Mutations in a minibinder against RsfS

The target was the bacterial ribosomal silencing factor RsfS, which keeps the two ribosomal subunits from joining.

Target sequence: MTKKKLITSRALATIIAQAALDIKAFDLNVIDVRKHIDFADFFVILSGRSDRQVQAICNNILDKCGKKAVSPLGVEGYNSGHWILMDFGDVIVHIFYEETRDFYALDKLWGGAPSIQLKVH

Starting binder, 85 residues: MLKEKMEEAIEELKKYIEENPSSTKNDVEYLIQMLEFFKDPEDEKLEDIYYFFRFMLREFSRKGIDEIVELIEEVLEALKEKMKQ

Computed backbone of the complex, before any changes:
Amino acid sequence: MTKKKLITSRALATIIAQAALDIKAFDLNVIDVRKHIDFADFFVILSGRSDRQVQAICNNILDKCGKKAVSPLGVEGYNSGHWILMDFGDVIVHIFYEETRDFYALDKLWGGAPSIQLKVH
Amino acid sequence: MLKEKMEEAIEELKKYIEENPSSTKNDVEYLIQMLEFFKDPEDEKLEDIYYFFRFMLREFSRKGIDEIVELIEEVLEALKEKMKQ
Repeated sequence: MTKKKLITSRALATIIAQAALDIKAFDLNVIDVRKHIDFADFFVILSGRSDRQVQAICNNILDKCGKKAVSPLGVEGYNSGHWILMDFGDVIVHIFYEETRDFYALDKLWGGAPSIQLKVH
Repeated sequence: MLKEKMEEAIEELKKYIEENPSSTKNDVEYLIQMLEFFKDPEDEKLEDIYYFFRFMLREFSRKGIDEIVELIEEVLEALKEKMKQ
């Protein structure tokens, strides 16, 4: 097992959330999906105020996770900056442009799953 | 066309769950839920939805469930066709 896979899914979600908040992401919601799906432990959902800020949030997450030797399995939607999905396996990150977030209402689809509090500064 | 393809996928996935009451049920139900949510999308949303189902394709490909992978690929192709219009 490589050192790249020693971080827990909760610790990874925390690093991701903090990286996003450091550059003014907002409406952070971390959803514990372990009782609802098998492919992931947490969804990290957050917003940026422009397509460029959404891309910047994604870039900062990549940078901070990369310093811990963690890389996503895939990143979708980067070029538009409307909805970037970062697949870290156990953690799925959804970065929405502000106006797109309410339309898709992903938080509402998971209304039965608990939101959790991460230790972010 | 797109709506019909998504509805067909939903029905096939429901059959899959009935025939395969295994540990994959939660993930397949999630896929059904997302197909239901996105099955009649406005044109300006097509690209976002396409990228979402690319993520779903990757997840089910990792699980090795070829029947479901084929259904998702058909949905992705229908999305691409609609985006050309």

The site on RsfS included a largely hydrophobic strand surface formed by Phe43, Trp83, Leu85 and Ile92, along with the acidic Glu76 and Asp87. Loops contributed Ile37, Phe39, Leu109 and Trp110, and a helix supplied Phe103 and Tyr104. The binder faced this site with helices 2 and 3.

All structures were predicted, and each mutation's effect was inferred from them rather than measured. Every variant was made from the current lead, initially the starting binder, and compared with it.

1. R62S shortened Arg62 on binder helix 3, which only grazed target Leu73, Asp87 and Gly89. On a quick pass, the mutation seemed neutral for predicted binding. Ser62 made no lasting contact with the target, and the arginine had probably contributed little in this setting. The starting binder remained the lead.

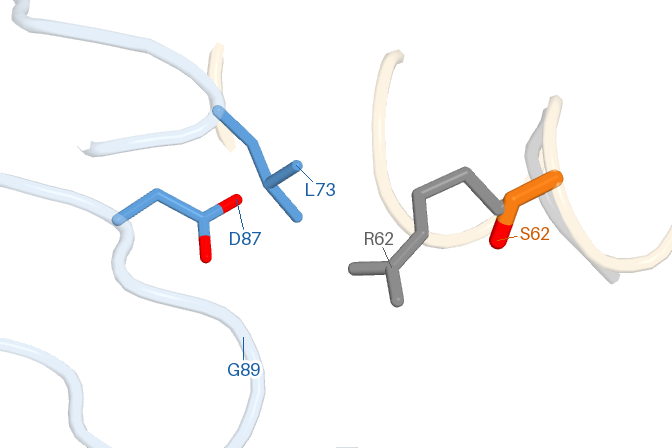
R62S near target Leu73, Asp87 and Gly89, with the old side chain in gray, the new one in orange and target residues in blue. Dashes in these pictures mark polar contacts in a single prediction; some don't hold up in repeat predictions, and the text doesn't count them.

2. Q33F put an aromatic ring on binder helix 2, where Gln33 had brushed target Leu109. The computed effect on binding was essentially null. Phe33 did settle against Leu109, but extra hydrophobic contact at this spot apparently offered little, and the mutation was not kept.

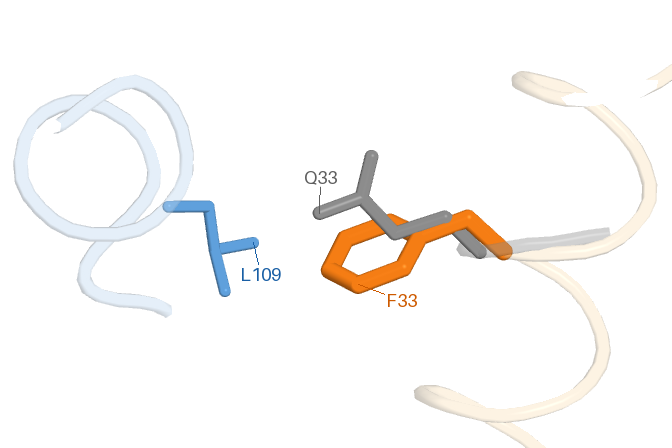
Q33F beside target Leu109.

3. Y51H and F52N changed neighboring aromatics on binder helix 3. Tyr51 had rested on target Glu76 and Gly77, and Phe52 on target Trp83. Predicted binding deteriorated sharply versus the current lead. His51 kept both partners and added a hydrogen bond to Glu76, while Asn52 still touched Trp83. A small amide is a poor substitute for a phenyl ring against tryptophan, which may explain the loss, although neither mutation was tested alone.

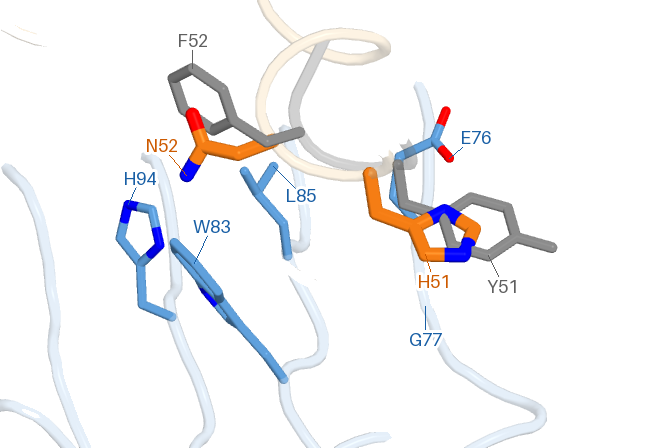
Y51H and F52N with target Glu76, Gly77, Trp83, Leu85 and His94.

4. F55A removed the ring of Phe55 on binder helix 3, which had nestled among target Phe39, Leu85, Asp87 and Ile92. Per the model, binding moved downward relative to the current lead. Ala55 reached only Leu85. Binder Met56 picked up a contact with Phe39, but a methyl group at position 55 probably left this mostly hydrophobic patch underfilled.

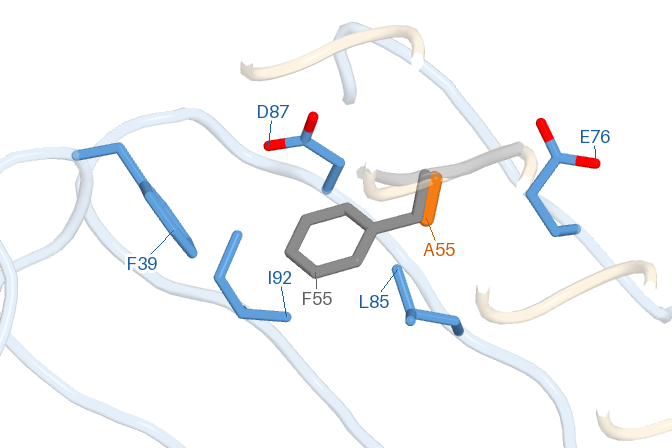
F55A with target Phe39, Glu76, Leu85, Asp87 and Ile92.

5. F37M placed a flexible hydrophobic chain on binder helix 2, where Phe37 had lain against target Tyr104 and Leu109. Predicted binding to the target was preserved. Met37 retained Leu109 and lost Tyr104, suggesting that the ring's contact with that tyrosine was dispensable. The lead did not change.

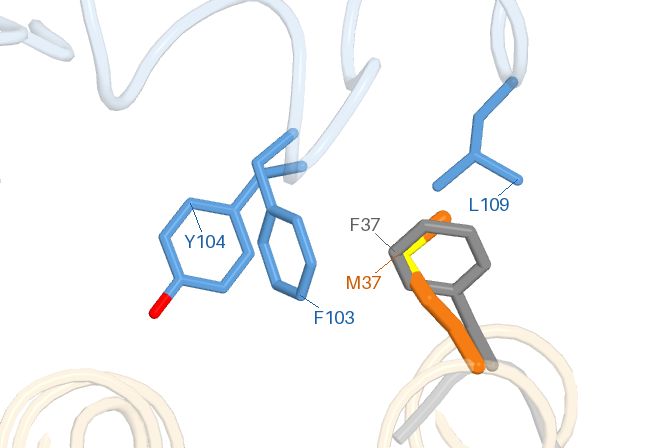
F37M near target Phe103, Tyr104 and Leu109.

6. F38T replaced Phe38 on binder helix 2, a partner of target Trp83 and Tyr104. In the prediction, this seemed to hurt binding badly. Thr38 had no stable target contact, and binder Phe37 lost target Leu109, although binder Met34 gained target Leu106. The likely cause was the breakup of an aromatic cluster that a short, polar side chain could not maintain.

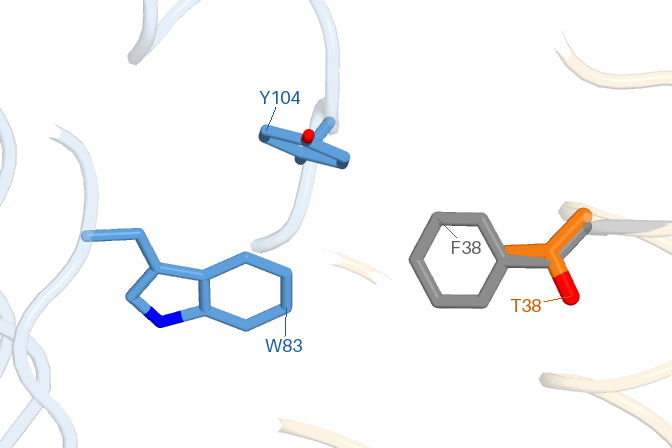
F38T with target Trp83 and Tyr104.

7. Y30H and Y51F altered one tyrosine on each of the binder's interface helices. Tyr30 on helix 2 had touched target Ile37, Phe39, Phe43 and Trp110, and Tyr51 had touched target Glu76 and Gly77. The pair's computed effect on binding was unfavorable. His30 no longer reached Phe43, whereas Phe51 kept both partners. This pointed to the smaller, more polar ring at position 30, without excluding a cost at position 51.

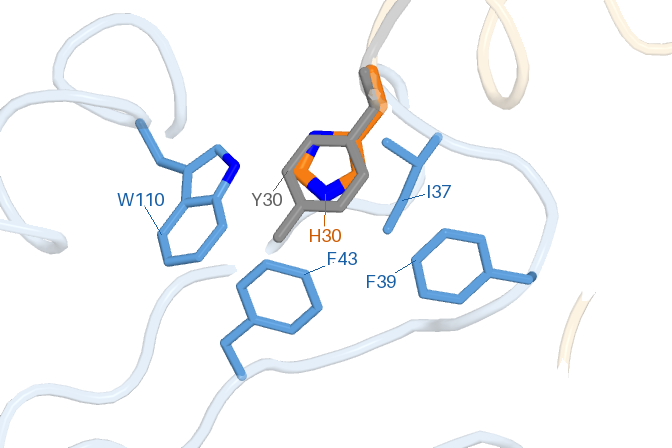
Y30H among target Ile37, Phe39, Phe43 and Trp110.

8. Y30I changed binder Tyr30 alone, offering a branched aliphatic chain to the same hydrophobic group of target residues. Modelled binding deteriorated greatly versus the current lead. Ile30 held target Ile37 and Trp110 but lost Phe39 and Phe43, and binder Asn26 came away from target His36. Hydrophobicity alone seemed insufficient, since the pocket apparently needed the reach of a large ring.

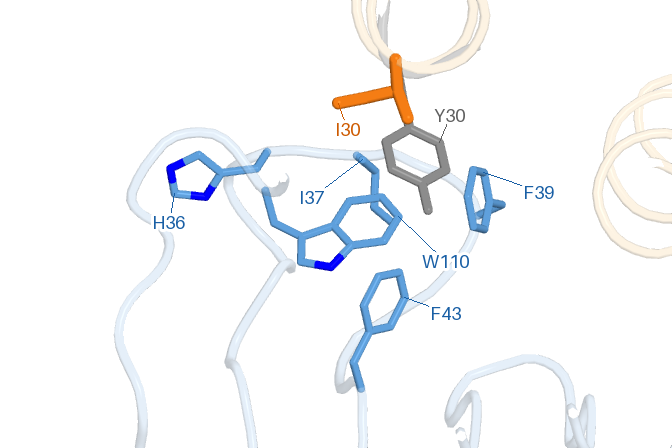
Y30I with target His36, Ile37, Phe39, Phe43 and Trp110.

9. N26M lengthened Asn26 on binder helix 2, which had leaned on target His36. Per the model, binding moved neither up nor down to any clear degree. Met26 touched both His36 and target Ile37. As with Q33F, an added nonpolar contact brought no evident benefit, and the mutation was dropped.

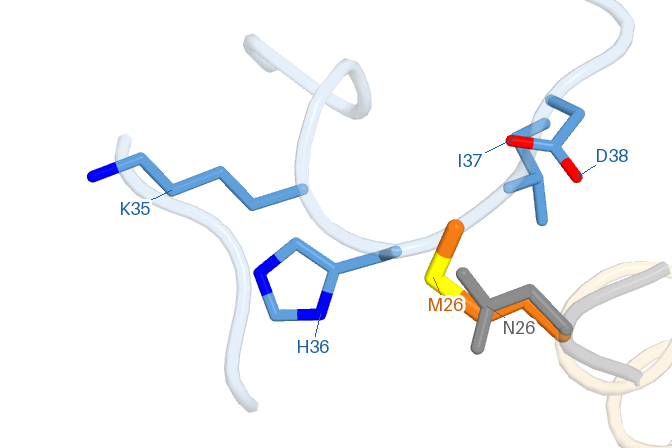
N26M beside target Lys35, His36, Ile37 and Asp38.

10. R54K exchanged one positive residue for another on binder helix 3, where Arg54 had formed a salt bridge with target Glu76. Binding was predicted to be preserved. Lys54 made only glancing contact with Glu76. The bridge may have been expendable because binder Arg58 also paired with that glutamate. The lead kept Arg54.

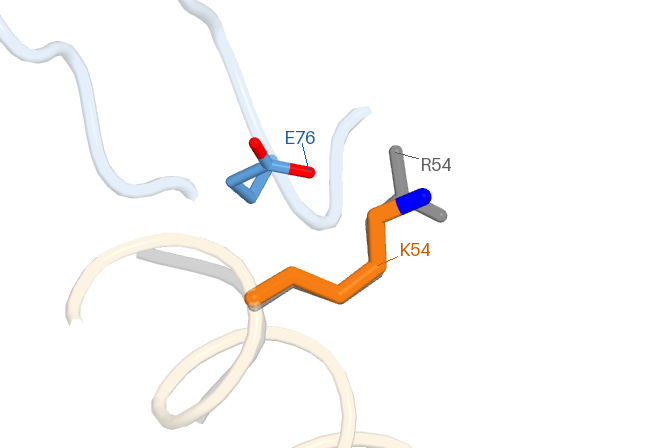
R54K beside target Glu76.

11. K45R and I49K both fell on binder helix 3. Lys45 had lain against target Phe103 and Tyr104, while Ile49 had no persistent target contact. At a glance, the pair seemed binding-neutral in the model. Arg45 kept both aromatic partners and added a hydrogen bond to target Thr100, and Lys49 stayed out of contact. Either long, basic side chain apparently served at position 45. Neither mutation was carried forward.

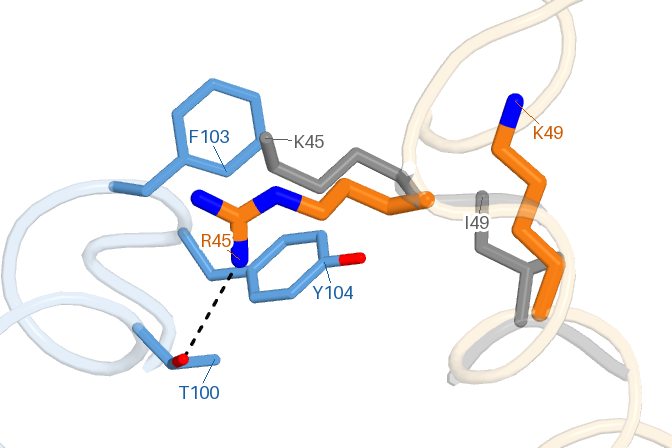
K45R and I49K with target Thr100, Phe103 and Tyr104.

12. R58K changed Arg58 on binder helix 3, which had touched target Gly74 and formed salt bridges with target Glu76 and Asp87. The predicted effect on binding was favorable. Lys58 bridged only Glu76, but binder Arg62 now paired with Asp87. Binder Phe52 also reached target Leu85, and binder Arg54 settled against Glu76. The slimmer lysine may have let its neighbors fit better around the two acids. This variant became the current lead.

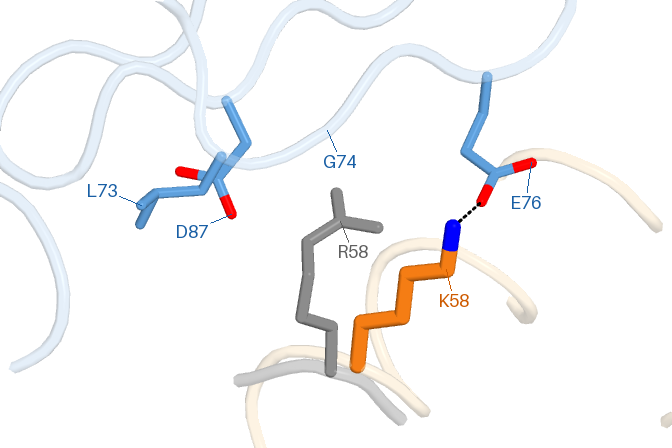
R58K with target Leu73, Gly74, Glu76 and Asp87.

13. F60T replaced Phe60 on binder helix 3, a residue with no sustained target contact. Computed binding deteriorated versus the current lead. Thr60 did not engage the target either, so the contacts did not explain the result. Phe60 may have supported the binder's own core, and threonine is also less suited to a helix.

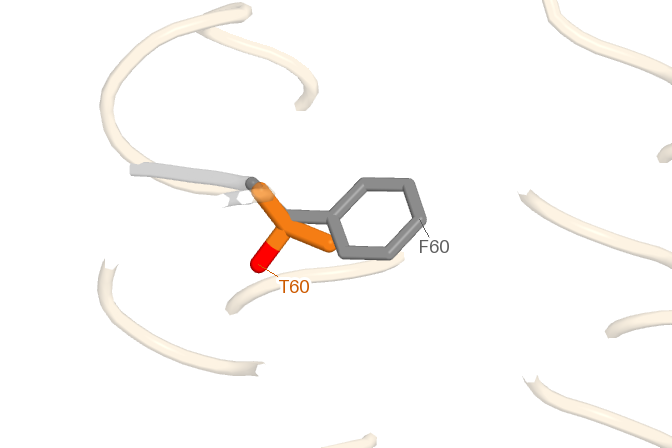
F60T, with no target residue close enough to be drawn.

14. F37K and Y51N exchanged two binder aromatics for polar residues. Phe37 had contacted target Tyr104 and Leu109, and Tyr51 had contacted target Glu76 and Gly77. Per the model, binding moved upward relative to the current lead. Lys37 lay along Tyr104 and hydrogen-bonded to its backbone, Asn51 kept only Gly77, and binder Gln33 gained a hydrogen bond to target Trp110. The new polar contacts plausibly outweighed the lost packing, but neither mutation could be credited separately. Both joined R58K in the lead.

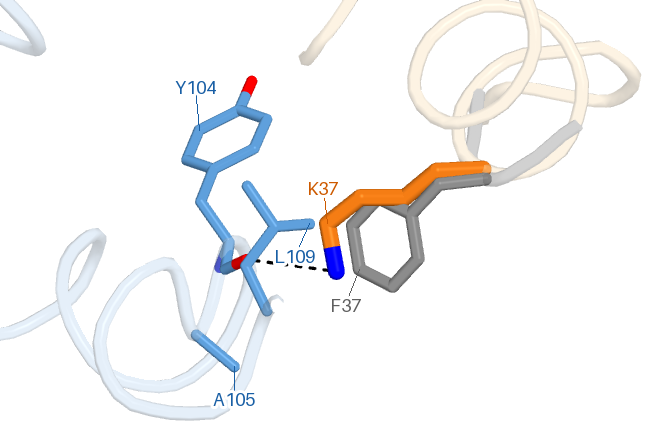
F37K near target Tyr104, Ala105 and Leu109.

15. M34V shortened Met34 on binder helix 2, which had rested against target Leu109. Predicted binding to the target was severely impaired. Val34 scarcely reached Leu109. The hydrogen bonds from binder Asn26 to target Asp38 and from binder Gln33 to target Trp110 disappeared, as did binder Asn51's contact with target Gly77. Such scattered losses suggested that the short, branched valine had changed how the binder sat on the site.

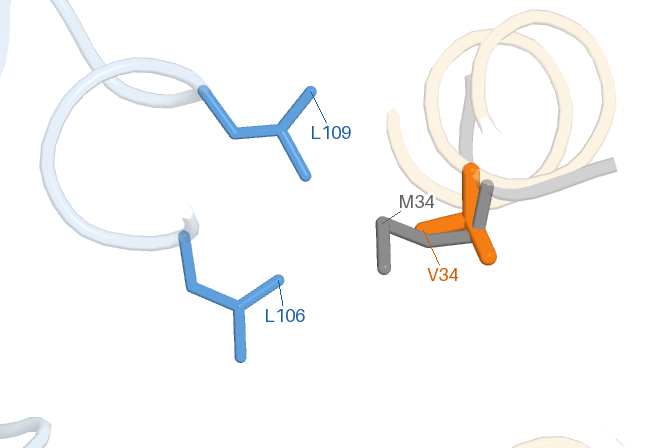
M34V with target Leu106 and Leu109.

16. F60T was made again, now in the lead carrying Lys37 and Asn51, where binder Phe60 still had no regular target partner. This time it seemed to hurt predicted binding greatly. Thr60 made no steady contact, and the interface again offered no explanation. A loss in both backgrounds fitted a role for Phe60 in holding the binder's fold.

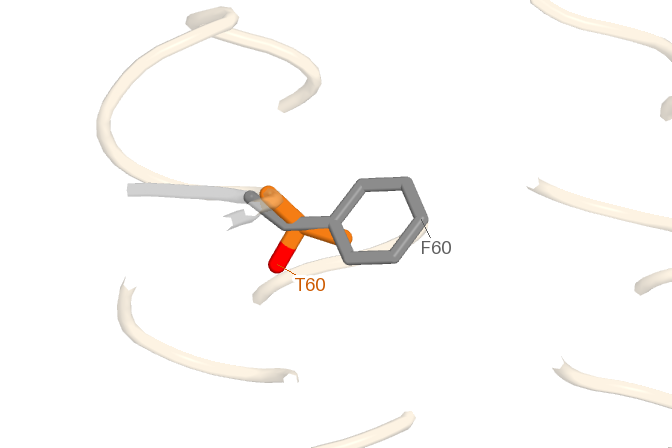
F60T in the later lead, with no target residue near enough to be drawn.

17. R54Y put an uncharged ring in place of binder Arg54, the salt-bridge partner of target Glu76. Its computed effect on binding was about null. Tyr54 lay against Glu76, and binder Asn51 shifted from target Gly77 to Glu76. Together with R54K, this implied that position 54 did not need a salt bridge. The lead stayed as it was.

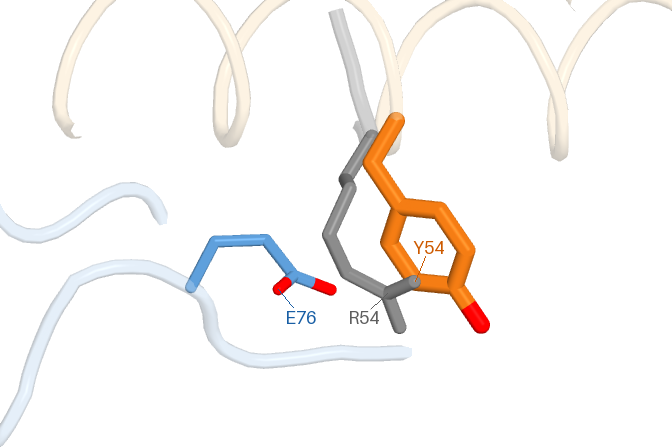
R54Y beside target Glu76.

The best design overall was variant 14, carrying F37K, Y51N and R58K. It was predicted to bind better than the starting binder, and its interface was modelled with confidence.

Final sequence: MLKEKMEEAIEELKKYIEENPSSTKNDVEYLIQMLEKFKDPEDEKLEDIYNFFRFMLKEFSRKGIDEIVELIEEVLEALKEKMKQ

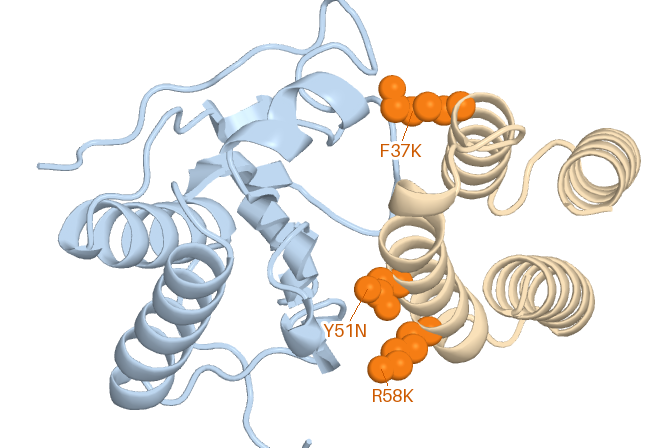
The final complex, with the target in pale blue, the binder in pale orange and the side chains changed by F37K, Y51N and R58K as orange spheres.

Against RsfS, the predictions favored large hydrophobic side chains at a few binder positions. Tyr30 reached target Ile37, Phe39, Phe43 and Trp110, Phe38 met target Trp83 and Tyr104, and Phe55 covered target Phe39, Leu85 and Ile92. The long, unbranched Met34 suited target Leu109. Binder Phe52, against target Trp83, probably belonged in this group, though it was changed only in a pair.

Around these anchors, the predictions favored polar side chains. Binder Lys58 paired with target Glu76 while binder Arg62 took target Asp87, and binder Lys37, introduced together with Asn51, bonded to the backbone of target Tyr104. Binder positions 26, 33, 45, 49 and 54 tolerated the substitutions tried, and extra hydrophobic contact at 26 or 33 brought no predicted gain. The changes to avoid, according to the models, were smaller side chains at the hydrophobic anchors and threonine in place of binder Phe60, even though that residue made no lasting contact with the target.